The target, a BFD-like [2Fe-2S]-binding domain-containing protein from Phycisphaerae: MTEDQTSHEDPTVCFCYRVSRAKLAAFLRKQNPVVASQLSECDGAGTGCGWCRKLLEDMHASHLAGEDPGENVDQQSNEAARRTWRSARRSEPS

The starting design, an 83-residue minibinder: SEEEELEEEIMDMLEEMLEGVDEEWAPVYKKRFGVTPAEMRRMVDSVRRNRRKRRRLARLMQESDEPSEYDKAMKAAKKVYRQ

Co-folded model of the target and the binder:
């Protein structure tokens, strides 16, 4: 199996609802939301675990700047960072 | 027990949802889930207290008498836990 192609083309941004970068970028172009929290109307993005909210805010800001939203999104890096973020909660309550 | 593990997973998910919620994102929670973040926080707190009471009651009795607040909190959590 070749994972190089699928990872580069359409990475997942919101893992809780499996909302892809391409879907969010299309939503931004079509709806041109005023604030980043309105991206939640795209399949509930940002209302799950909350880790992706900063990424959604970055994508909204890139859209306003005329840049390609989420061009630096890497699925493997994001999955690892999200896993680290979630396990930090686990280690606190003992 | 498997039920206690599921409760813990639901509790973890709710705490993740509440962590770092800004004033910009709070209205989305009420629109999408029917509860505010403050209400959700009270539900989490209630489930934690009831979990301790349930452990004590389970040792003394077969089943709990009055799980109504627990049922409300779990119903809300299952809506969020739904994929």
């Amino acid at each position: 199996m070749t994972e190089d192609q699928t990872s580069h083309e359409d990475p997942t941004v919101c893992f809780c609802y499996r909302v892809s970068r391409a879907k969010l970028a299309a939503f931004l172009r079509k709806q041109n939301p005023v604030v980043a929290s309105q991206l939640s109307e795209c399949d509930g993005a940002g209302t799950g675990c909350g880790w992706c909210r900063k990424l959604l805010e970055d994508m909204h800001a890139s859209h306003l700047a005329g840049e390609d939203p989420g061009e630096n999104v890497d699925q493997q890096s994001n999955e690892a960072a999200r896993r680290t973020w979630r396990s930090a909660r686990r280690s606190e309550p003992s | 027990s498997e039920e206690e593990e599921l409760e813990e997973e639901i509790m973890d998910m709710l705490e993740e949802m509440l962590e770092g919620v800004d004033e910009e994102w709070a209205p989305v929670y009420k629109k999408r889930f029917g509860v505010t973040p403050a209400e959700m926080r009270r539900m989490v707190d209630s489930v934690r207290r009831n979990r301790r009471k349930r452990r004590r009651l389970a040792r003394l009795m077969q089943e709990s008498d009055e799980p109504s607040e627990y049922d409300k909190a779990m119903k809300a959590a299952k809506k969020v836990y739904r994929q």

The target site comprised loops (C16, Y17 and the glycine-rich D43 to G50) and helical surfaces (A36 to S40, R53 to E57, and the arginine-rich W85 to R90). All structures and binding effects came from evaluating computed models, with nothing measured. The starting design, the first lead, had no reliably predicted binding mode.

## Mutant 1

D12E in helix 1 with the loop mutation G20P was predicted to be deleterious. The longer acid and stiffer backbone yielded no reliable pose, so contacts could not explain why.

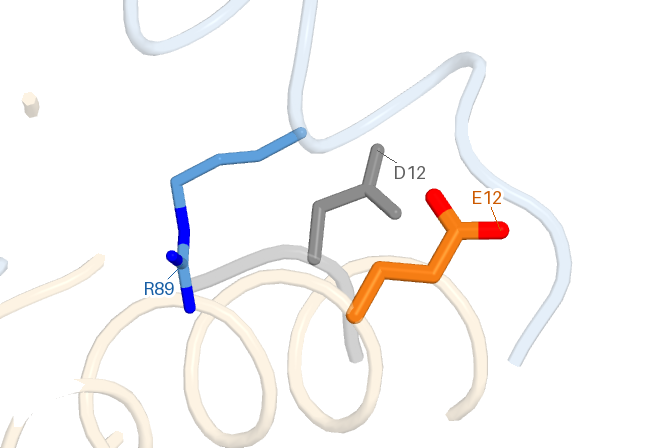
D12E near target R89, with the old side chain gray, the new one orange and target residues blue. These views use one predicted model apiece and draw its polar contacts as dashes; the text counts only contacts that most of the models share.

## Mutant 2

M11E and E16S in helix 1, with V28N and F33Q in helix 2, gave a deleterious prediction. Three hydrophobic side chains became polar or charged, but placement remained too uncertain to interpret.

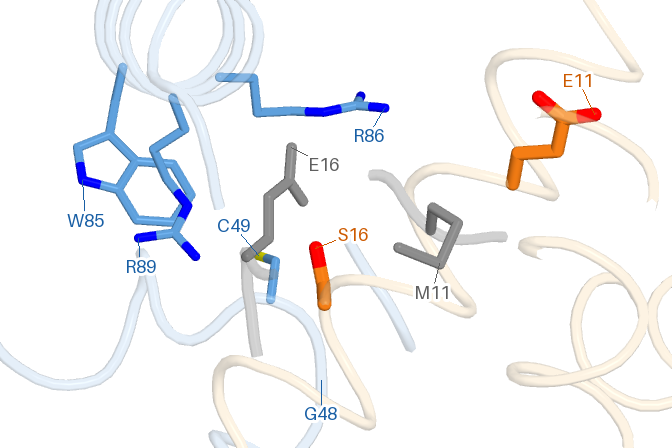
E16S and M11E with target G48, C49, W85, R86 and R89.

## Mutant 3

E8T with F33H was predicted to be beneficial and became the current lead. An interface emerged, with binder H33 in helix 2 resting against target T47 and hydrogen-bonding to its backbone, which a phenylalanine side chain cannot do. Binder T8 made no lasting contact, though neither mutation was tested alone.

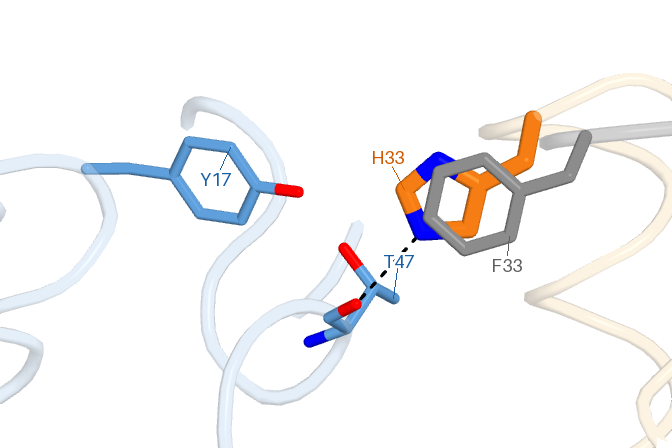
F33H with target Y17 and T47.

## Mutant 4

E7A and E19H, predicted to be beneficial together, were carried forward. Binder position 7 stayed off the interface. Loop residue 19 traded a salt bridge with target R89 for a hydrogen bond and let go of target R53 and W85. New contacts from binder S68 and Y70 to the target's C16/Y17 loop may have compensated.

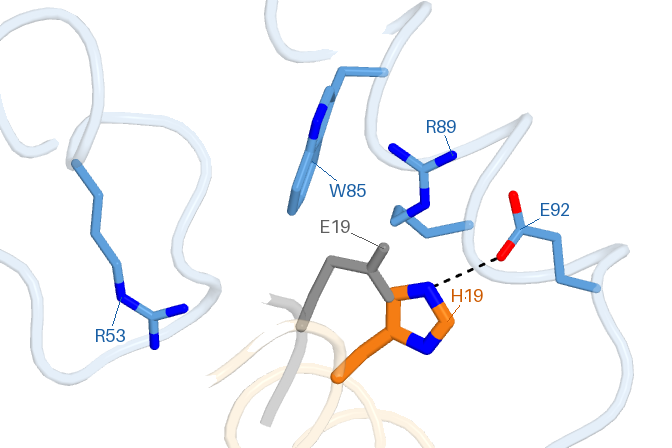
E19H with target R53, W85 and R89.

## Mutant 5

The prediction for W25S with S68V was strongly deleterious, and no dependable pose remained. In the current lead, W25 of helix 2 lay against target A36, S37, G46, R53 and L56 and hydrogen-bonded to E57, while binder loop residue S68 bonded to target C16's backbone. Serine probably could not cover the ring's footprint, and valine lacks a hydroxyl.

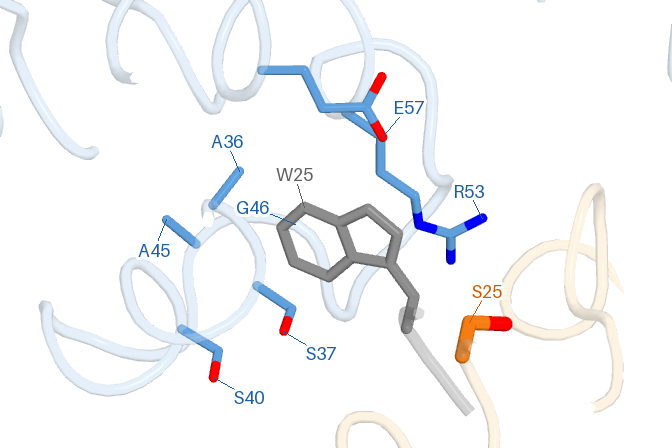
W25S overlaid on the earlier pose, with target A36, S37, G46, R53 and E57.

## Mutant 6

G20N with Y70E was predicted to be deleterious. Binder loop residue N20 gained hydrogen bonds to target C49, R53 and R89. However, position 70 in helix 5 lost its packing against target C16, Y17, G48 and C49 and its bond to R86, suggesting that a carboxylate suited this largely uncharged patch poorly.

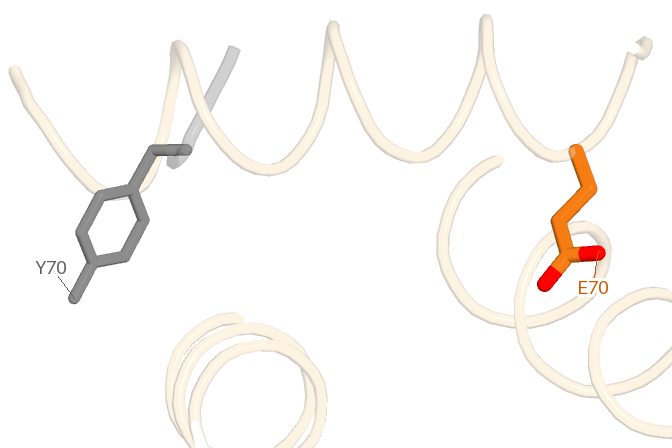
Y70E, with the old binder overlaid on the new pose and no target residue near enough to draw.

## Mutant 7

A strongly deleterious effect was predicted for M17Q with V28S. Binder Q17 still met target G48, and S28 replaced packing against target S37 and S40 with hydrogen bonds. Neighbouring binder Y29 lost target T47 and R53. The new bonds may not have repaid the cost of stripping water from polar groups.

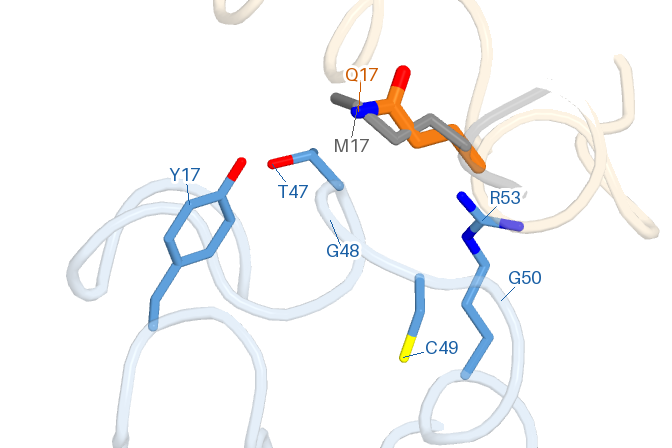
M17Q with target G48 and R53.

## Mutant 8

W25V with Y70W was predicted to be neutral and was not kept. Binder V25 touched only target R53, while W70 preserved the tyrosine's packing and leaned on target R86. That larger ring, or a new salt bridge from binder E9 to target R90, may have offset the loss.

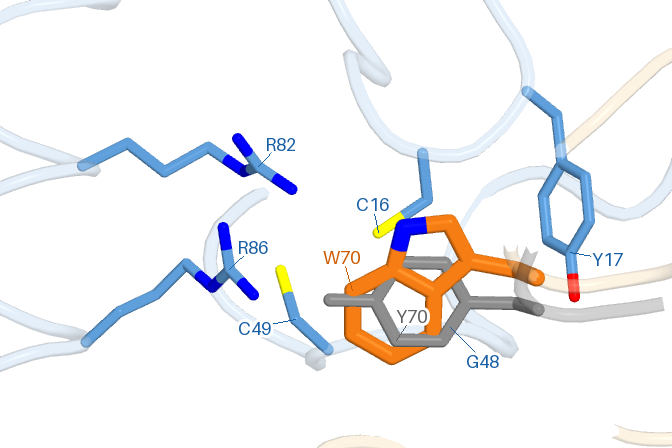
Y70W with target C16, Y17, G48, C49 and R86.

## Mutant 9

Together, M13Q, H19E, W25Y and S68M were predicted to be strongly deleterious. They replaced the binder side chains that hydrogen-bonded to target R89, E57 and C16, plus a methionine that grazed R90. With no trustworthy pose, the cause could not be assigned.

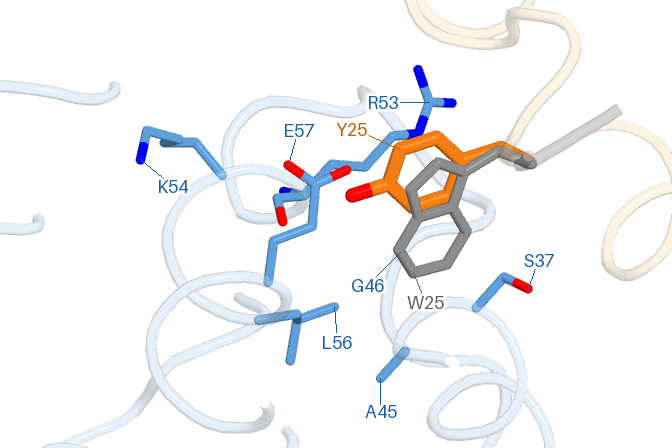
W25Y overlaid on the earlier pose, with target S37, G46, R53, L56 and E57.

## Mutant 10

For M17W with K31S, the prediction was deleterious. Binder W17 packed against target G48 as methionine had, finding no new partner for its bulk. In helix 2, S31 gave up a salt bridge to target E41, a plausible cost.

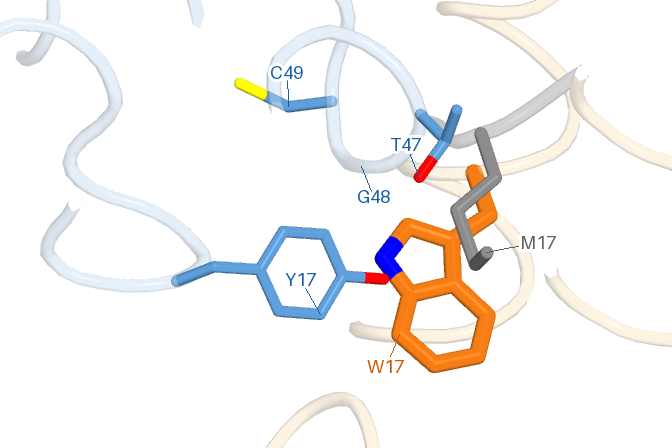
M17W with target Y17, T47, G48 and C49.

## Mutant 11

E15N with S68V was predicted to be neutral, leaving the current lead in place. Binder position 15 had no stable contact either way, and V68 released target C16 and Y17. The serine's contacts thus seemed dispensable, pointing to W25S as the likelier liability in mutant 5.

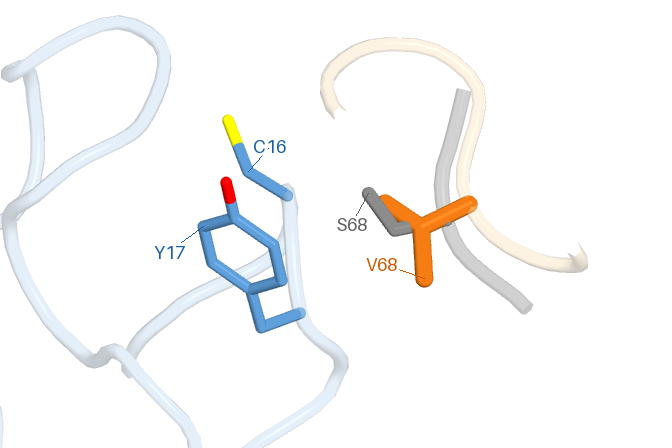
S68V with target C16 and Y17.

## Mutant 12

D12I and V21M earned a beneficial prediction and entered the current lead. Binder I12 lay against target R90 as aspartate had, perhaps better suiting the arginine's aliphatic stem, while loop residue M21 had no persistent partner. Elsewhere, binder G20, W25 and Y29 gained contacts with target R53, T47 and G48, respectively.

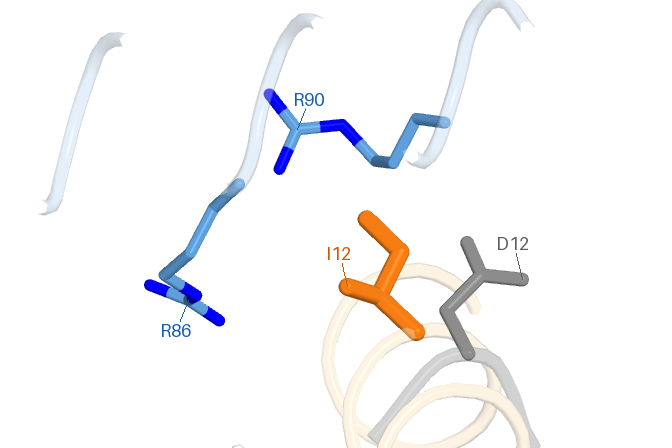
D12I with target R86 and R90.

## Mutant 13

E16Q with Y70F was predicted to be deleterious. Both altered the hold on target R86: binder Q16 lost the salt bridge, though it bonded to the backbone, and F70 kept its packing but lost the hydroxyl's hydrogen bond. Charge pairing with this arginine may have mattered.

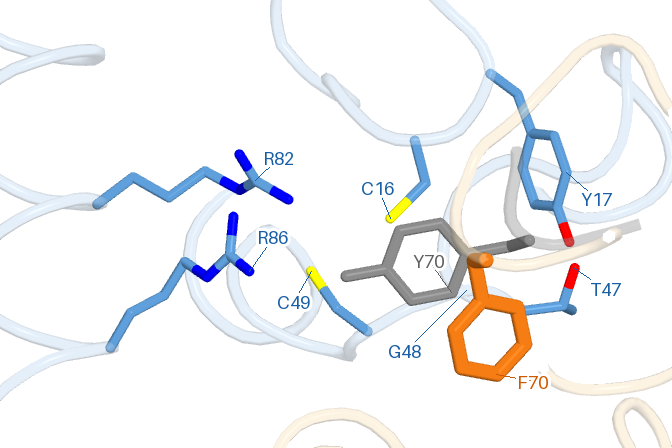
Y70F with target C16, G48, C49 and R86.

## Mutant 14

The loop mutations G20A and D22T were predicted to be neutral and were not retained. Binder A20 kept the backbone hydrogen bond to target R53, which needs no particular side chain, and position 22 still only brushed that arginine.

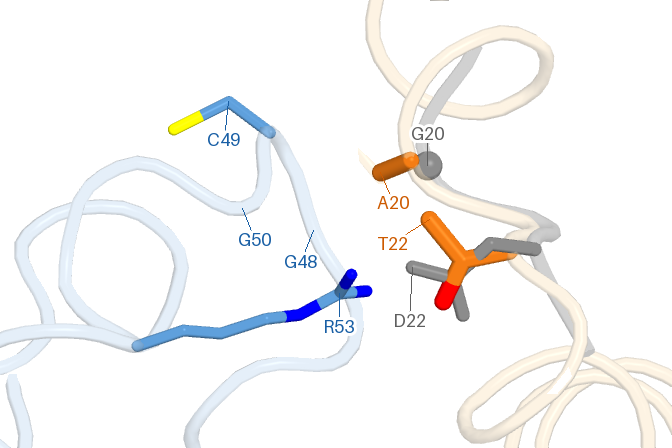
G20A and D22T with target G50 and R53.

## Mutant 15

Combining M11L, I12T, R52E and L60A was predicted to be strongly deleterious. Binder T12 scarcely reached target R90, and the binder shifted on the site. The other three positions, in helices 1 and 4, made no stable target contact, so any effect of theirs was presumably indirect.

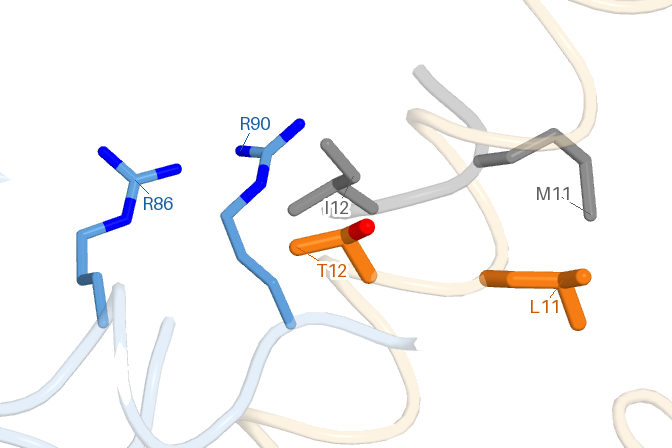
I12T and M11L with target R86 and R90.

## Mutant 16

Y29F, M40L, S46A and Y70V were jointly predicted to be beneficial, and all were kept. Binder F29 lost hydrogen bonds to target G48 and R53, V70 packed against only target C16 and Y17, and the two helix 3 positions stayed off the interface. These local changes did not explain the gain. New backbone hydrogen bonds from binder E16 and M17 to target G50 and R53 may have contributed.

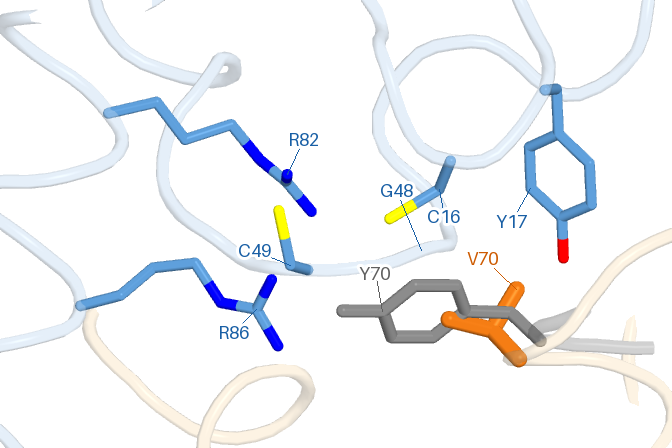
Y70V with target C16, Y17, G48, C49 and R86.

## Mutant 17

E24P with R32H drew a strongly deleterious prediction. Binder H32 retained packing against target Y17, G44 and T47 and added a hydrogen bond to Y17. The likelier cost lay in the binder loop, where proline reduced E24's hydrogen-bond network with target A36 and S37 to a backbone link to S37.

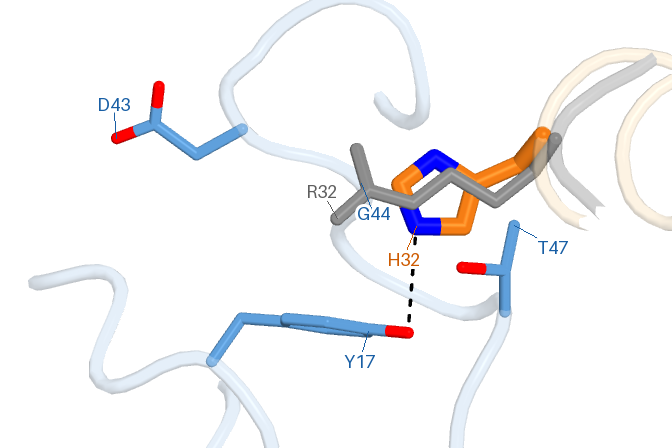
R32H with target Y17, G44 and T47.

## Mutant 18

E9M with W25H was predicted to be strongly deleterious. Binder M9 lost the salt bridge to target R90, and the smaller H25 ring met only target T47 and R53, without the bond to E57. The binder moved, possibly because two separate anchors loosened at once.

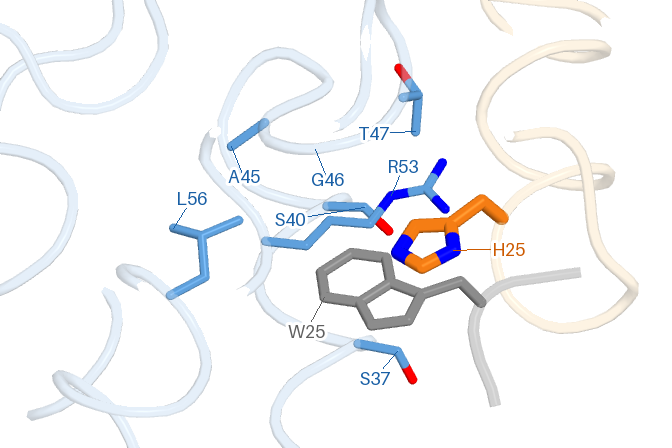
W25H with target S37, G46, T47, R53 and L56.

## Mutant 19

The predicted effect of E16D with H33F was strongly deleterious. Binder D16 formed salt bridges with both target R86 and R89, while F33 touched target T47 without bonding to its backbone. A role for that bond would agree with mutant 3, although the shorter acid could also have been responsible.

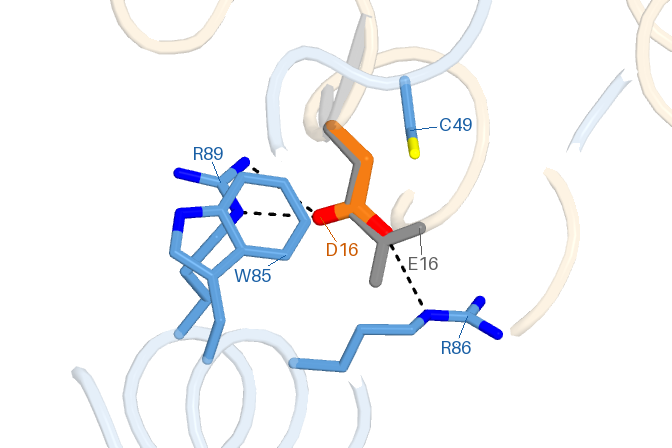
E16D with target C49, W85, R86 and R89.

## What the target favored

The best design was mutant 16, carrying E7A, E8T, D12I, E19H, V21M, Y29F, F33H, M40L, S46A and Y70V. It had a confidently modelled interface and was predicted to be far better than the start.

Its sequence: SEEEELATEIMIMLEEMLHGMDEEWAPVFKKRHGVTPAELRRMVDAVRRNRRKRRRLARLMQESDEPSEVDKAMKAAKKVYRQ

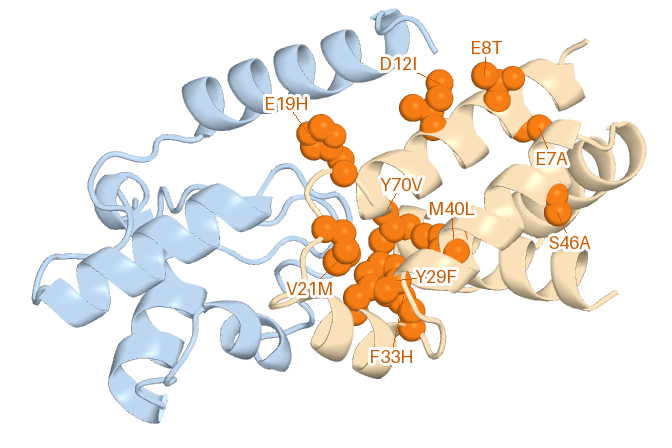
The final complex, with the target pale blue, the binder pale orange and side chains differing from the start as orange spheres.

Because mutations came in groups, preferences at single positions remained inferences. Facing the target's arginine-rich helix, the predictions favored binder glutamates at 9 and 16 to pair with target R90 and R86, a hydrophobic residue at 12, and histidine at 19. Along the target's glycine-rich loop, they favored packing from binder M17 and R32 and a hydrogen-bonding histidine at 33. Around target S37, they favored binder E24 for hydrogen bonds, the broad ring of W25 and the nonpolar V28. Target C16 and Y17 were served by a hydrophobic binder residue at 70, not necessarily aromatic, beside the hydrogen-bonding D71.

Binder positions 15, 22 and 68 could tolerate change. The predictions disfavored combinations that removed the charge at 9 or 16, or placed proline at 24, serine at 28, glutamate at 70, or serine, histidine or tyrosine at 25. Extra hydrogen bonds did not ensure better predicted binding when established packing or charge pairs were lost.